The target was a glutaredoxin domain-containing protein from Chloracidobacterium: MLDEAVYIYDDGEREAEVSRLRAFFMGLGADFKVVNVTEDEAARQLVAKWADNASAAFPIVRIGEKIRAVFFNATPDMLAPAYAPGVGAALTGQPVTVYSAGWCPDCRHLESYLDDAGATYDKIDIERIAGAPEQIIEWSGGRRVVPTVKIGAAALLFNPGPQALGRLLGF

The starting binder was a nanobody, numbered sequentially along its chain: EVQLVESGGGLVQPGRSLTLSCAASGSISSFLAMGWYRQAPGKQRELVAAINRTFIDYADSVKGRFTISRDNAKNSIYLQMNSLRPEDTALYYCARFTAPGFGNAYWGQGTQVTVSS

All complexes were modeled, and the binding outcomes drawn from them are predictions rather than measurements.

Round 1 tried A50M+T98N+G101H, and in the models the variant looked like a far worse binder than the starting design, which remained the reference. Binder A50 in CDR2 had rested against target M26, while in CDR3, T98 had grazed target G27 and G101 had made no consistent contact. The variant could not be placed reliably. Methionine may have crowded M26, but its effect could not be separated from the other mutations.

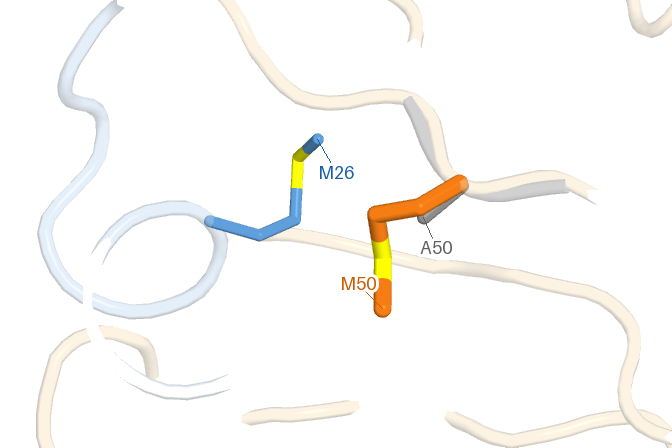
A50M near target M26, overlaid on the reference pose, with the old side chain gray, the new one orange and the target blue. Here and below, any dashes link polar atoms that lie close in one sampled model; only those that persist from model to model count as bonds in the text.

Round 2 introduced I51R+R53Y, and owing to this pair the complex was predicted to weaken greatly. Binder I51 had only brushed target M26, and R53 had no regular partner, so direct contacts did not explain why the binding mode became uncertain. Position 51 usually faces into a nanobody's core, where a charge might have disturbed CDR2.

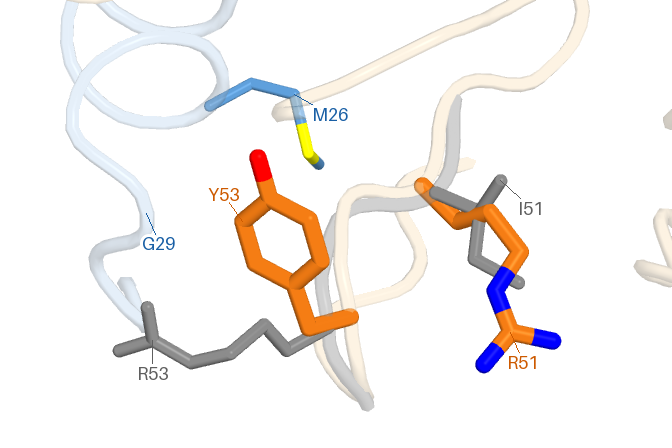
I51R+R53Y overlaid on the reference pose, with target M26 and G29.

In round 3, the N52F+D57N variant was predicted to bind far less tightly than the reference. Binder N52 had hydrogen-bonded to the backbone of target M26 and A30, and binder D57 had formed a salt bridge with target R22. Phenylalanine cannot make those hydrogen bonds and asparagine lacks the charge, so either loss could explain why no convincing arrangement emerged.

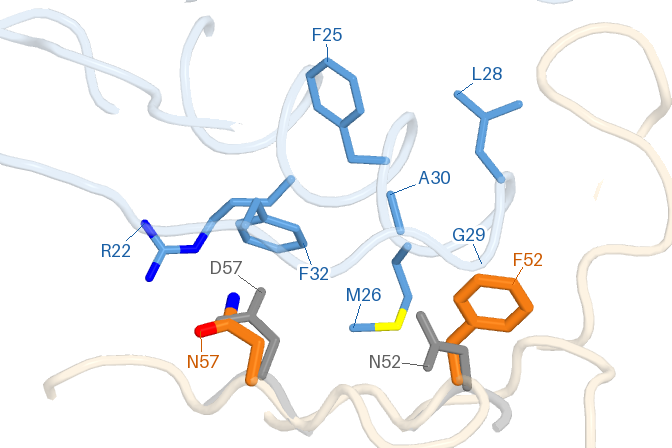
N52F+D57N overlaid on the reference pose, with target residues including R22, M26, A30 and F32.

Round 4 set D57T against the reference: the variant was predicted to bind far more weakly. Besides pairing with target R22, binder D57 had leaned on target F32. With neutral, branched threonine, the binder had no dependable placement. This single mutation showed that the position mattered, most plausibly through its salt bridge.

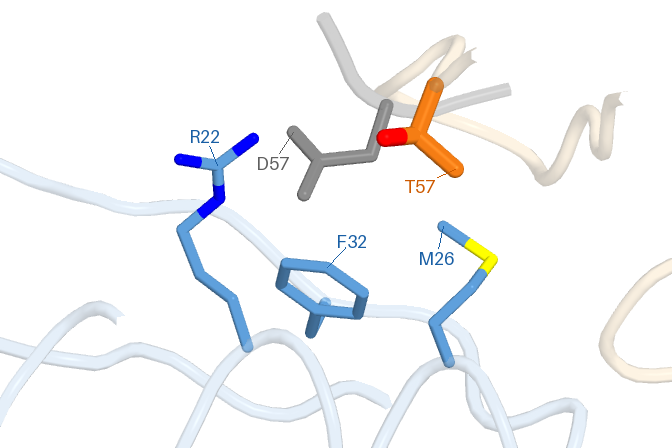
D57T with target R22, M26 and F32.

Round 5 tested L32N+A50G+F55K: predicted affinity improved, and the variant became the reference. Binder position 32 made no consistent contact before or after, and G50 only grazed target M26, where alanine had packed. Binder K55 kept phenylalanine's contacts with target M26 and F32, lost D31 and added a hydrogen bond to the F32 backbone. Binder framework residue L47 also gained a backbone hydrogen bond to target S19. Removing the methyl at 50 may have let the framework settle closer, though no mutation was isolated.

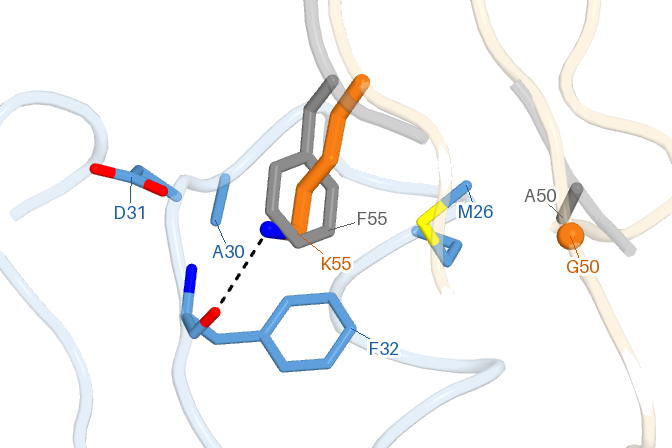
A50G+F55K with target M26, A30, D31 and F32.

Round 6 tried S29T+K55F, which looked like a better binder in the models and became the reference. Neither serine nor threonine at binder position 29 engaged the target steadily. The restored F55 gave up lysine's hydrogen bond and again lay across target M26, D31 and F32, suggesting that a broad ring suited this patch, although S29T may have contributed indirectly. L32N+A50G carried forward.

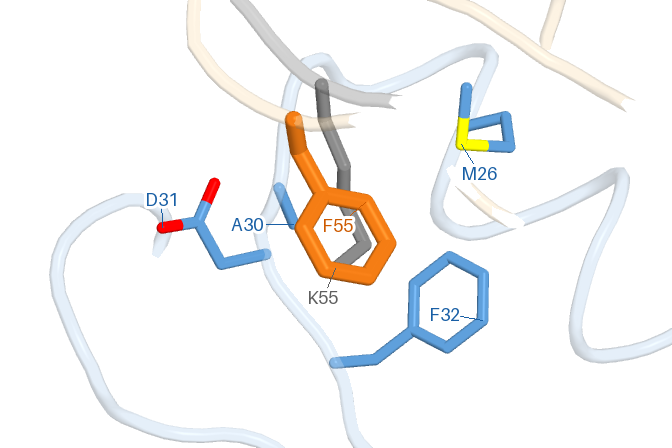
K55F with target M26, A30, D31 and F32.

In round 7, owing to G101S, the complex was predicted to weaken. Binder G101 had lightly touched target V87, whereas serine found no lasting partner. Its CDR3 neighbors changed too: A99 and P100 lost their packing against target F24, and binder F102 met that ring instead. Glycine permits backbone angles that other residues disfavor, so serine probably reshaped the loop.

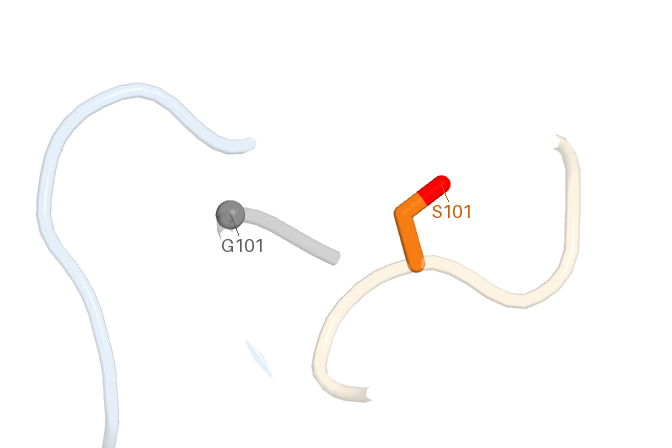
G101S, with the reference binder overlaid on the variant's pose and no target residue near enough to draw.

In round 8, the N52F+F55H variant was expected to bind far less tightly than the reference. Binder N52 had sat against target M26 and G29 and bonded to the A30 backbone, while F55 had covered the adjoining patch. The variant's position on the target was uncertain. A bulky ring at 52 and a smaller, more polar one at 55 could each have spoiled that fit.

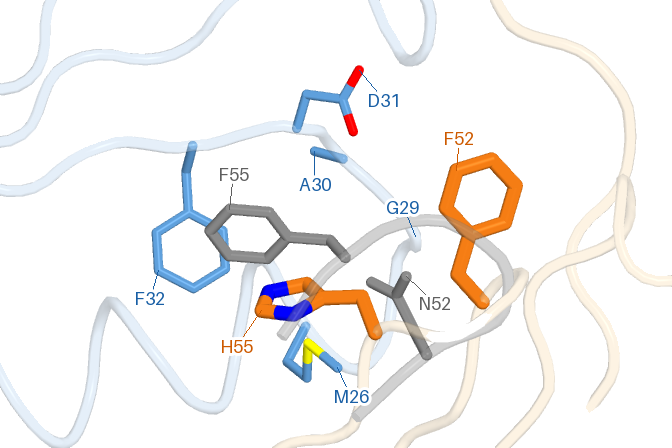
N52F+F55H with target M26, G29, A30, D31 and F32.

Round 9 compared G50Y+N52T with the reference: computed binding was far weaker. No trustworthy pose emerged. Tyrosine placed a large ring where binder G50 had just reached target M26, and may have caused crowding, as suspected for methionine earlier. Threonine at binder position 52 was still polar, but perhaps too short to reach the target A30 backbone.

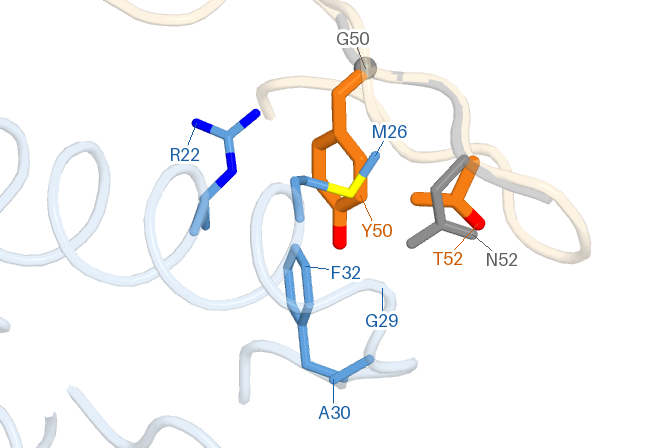
G50Y+N52T overlaid on the reference pose, with target R22, M26, G29, A30 and F32.

Round 10 tested F97R: predicted affinity fell far below that of the reference. Binder F97 in CDR3 had pressed against target A23 and M26, both nonpolar helix residues. The arginine variant had no well-defined placement, probably because burying a charge against that surface was costly.

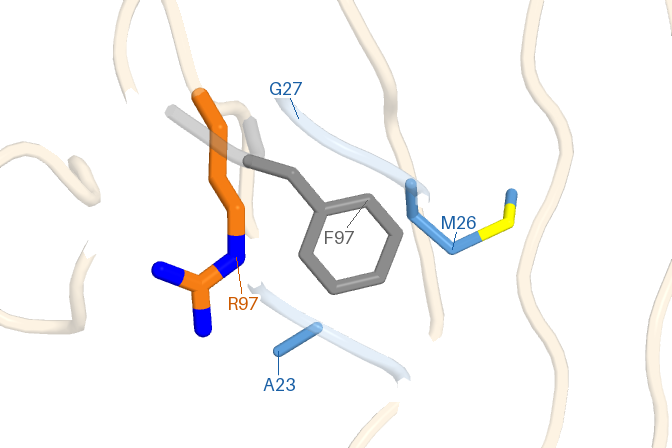
F97R overlaid on the reference pose, with target A23, M26 and G27.

Round 11 tried G101F, and the modeled variant looked like a far worse binder than the reference. Binder G101 had only skimmed target V87, and the hydrophobic target residues nearby might have seemed inviting for a ring, yet the variant could not be positioned reliably. Together with G101S, this suggested that the loop needed glycine's small size or backbone freedom.

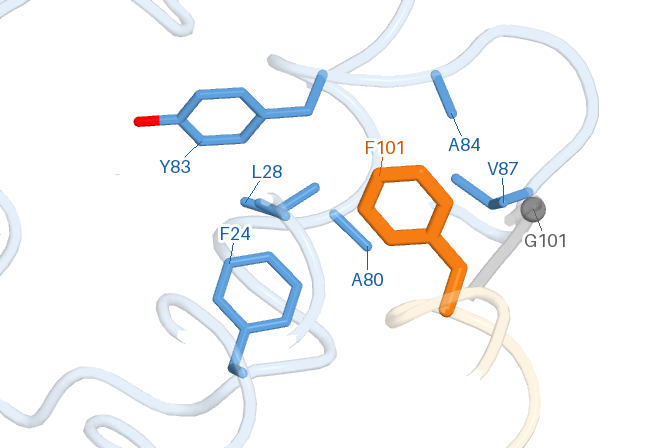
G101F overlaid on the reference pose, with target F24, L28, A80, Y83, A84 and V87.

In round 12, owing to F97L, the complex was predicted to strengthen, and the variant became the reference. Leucine kept the contact with target M26 and gave up the one with A23. Meanwhile, binder A33 regained its packing against M26, and binder N52 again hydrogen-bonded to that residue's backbone. A smaller but still hydrophobic side chain may have let CDR1 and CDR2 close around the methionine.

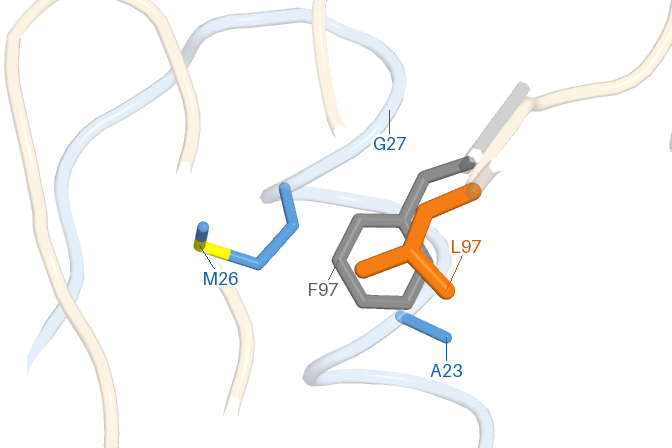
F97L with target A23, M26 and G27.

In round 13, the N32R+A33P+N52S variant was predicted to bind far less tightly than the reference. Binder N32 had made only glancing contact with target G27, but A33 and N52 had both held target M26. The variant's geometry was too uncertain to assign contacts. Proline may have distorted CDR1, serine may have fallen short of the target backbone, or arginine may have been too bulky.

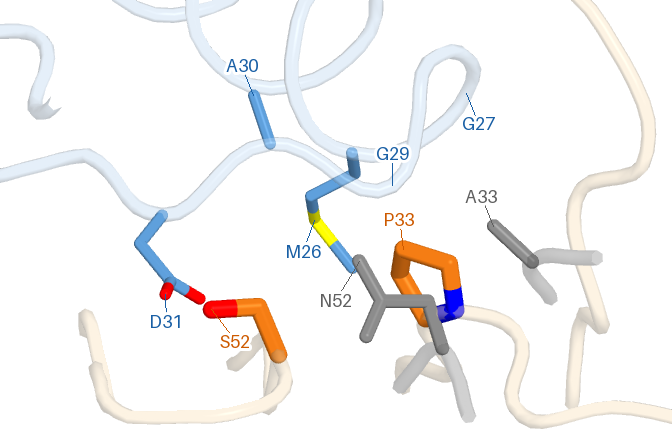
A33P+N52S with target M26, G27, G29, A30 and D31.

Round 14 set N52F+F55I+D57S against the reference: predicted binding was far weaker. The mutations removed the binder amide bonded to the target M26 backbone, the ring lying on target M26, D31 and F32, and the charge paired with target R22. No credible pose remained. Judging by D57T, losing the aspartate might have been enough alone.

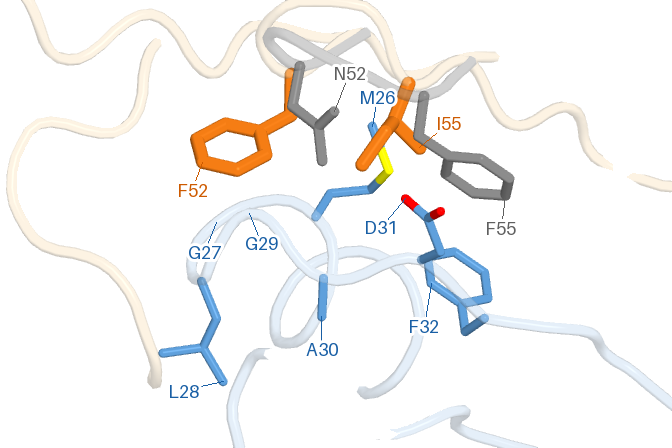
N52F+F55I overlaid on the reference pose, with target residues M26 through F32.

Round 15 tested L97S: predicted affinity was greatly diminished versus the reference. Binder L97 had nestled against target M26, and the serine variant had no clear binding mode. A small polar side chain probably left the methionine poorly covered, consistent with leucine and phenylalanine both faring much better here than serine or arginine.

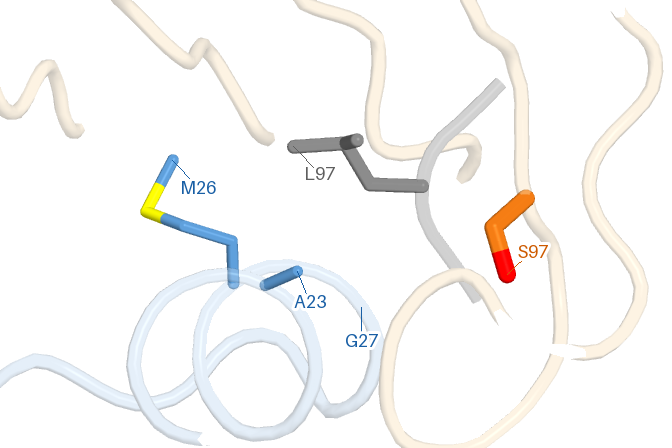
L97S overlaid on the reference pose, with target A23, M26 and G27.

The best design was the round 12 variant, which carried S29T+L32N+A50G+F97L, had a confidently modeled interface and was predicted to bind far better than the start: EVQLVESGGGLVQPGRSLTLSCAASGSITSFNAMGWYRQAPGKQRELVAGINRTFIDYADSVKGRFTISRDNAKNSIYLQMNSLRPEDTALYYCARLTAPGFGNAYWGQGTQVTVSS

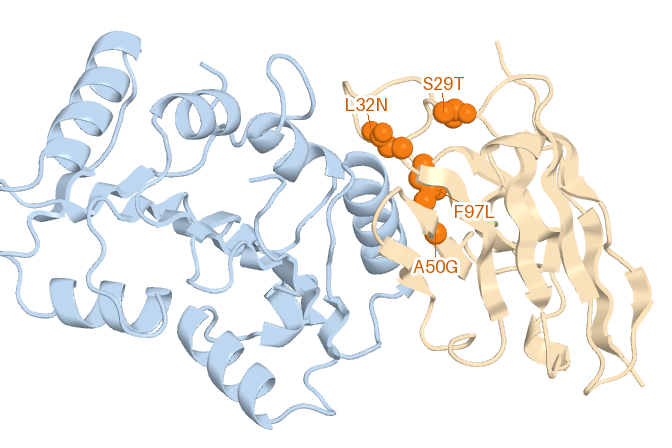
The whole final complex, with the target pale blue, the binder pale orange and side chains that differ from the start as orange spheres.

Overall, the predictions favored a binder that surrounded target M26, here with A33, N52, F55, D57 and L97. Binder A99, P100 and F102 covered a second, largely hydrophobic patch of target F24, L28, A80, Y83, A84 and V87. Binder L47 added backbone hydrogen bonds to target S19 and R22, and binder T54 bonded to target D31. Binder E46 lay close to target E15, a possible repulsion that went untested.

The clearest predicted preferences came from single mutations: aspartate at binder position 57 opposite target R22, a medium-sized hydrophobic residue at 97, and glycine at 101. Combined mutations suggested, less firmly, a very small residue at 50, asparagine at 52 to reach the target backbone, and phenylalanine at 55. The predictions argued against removing the charge at 57, putting a polar or charged residue at 97, or adding a side chain at 101, and more tentatively against bulk at 50 or 52.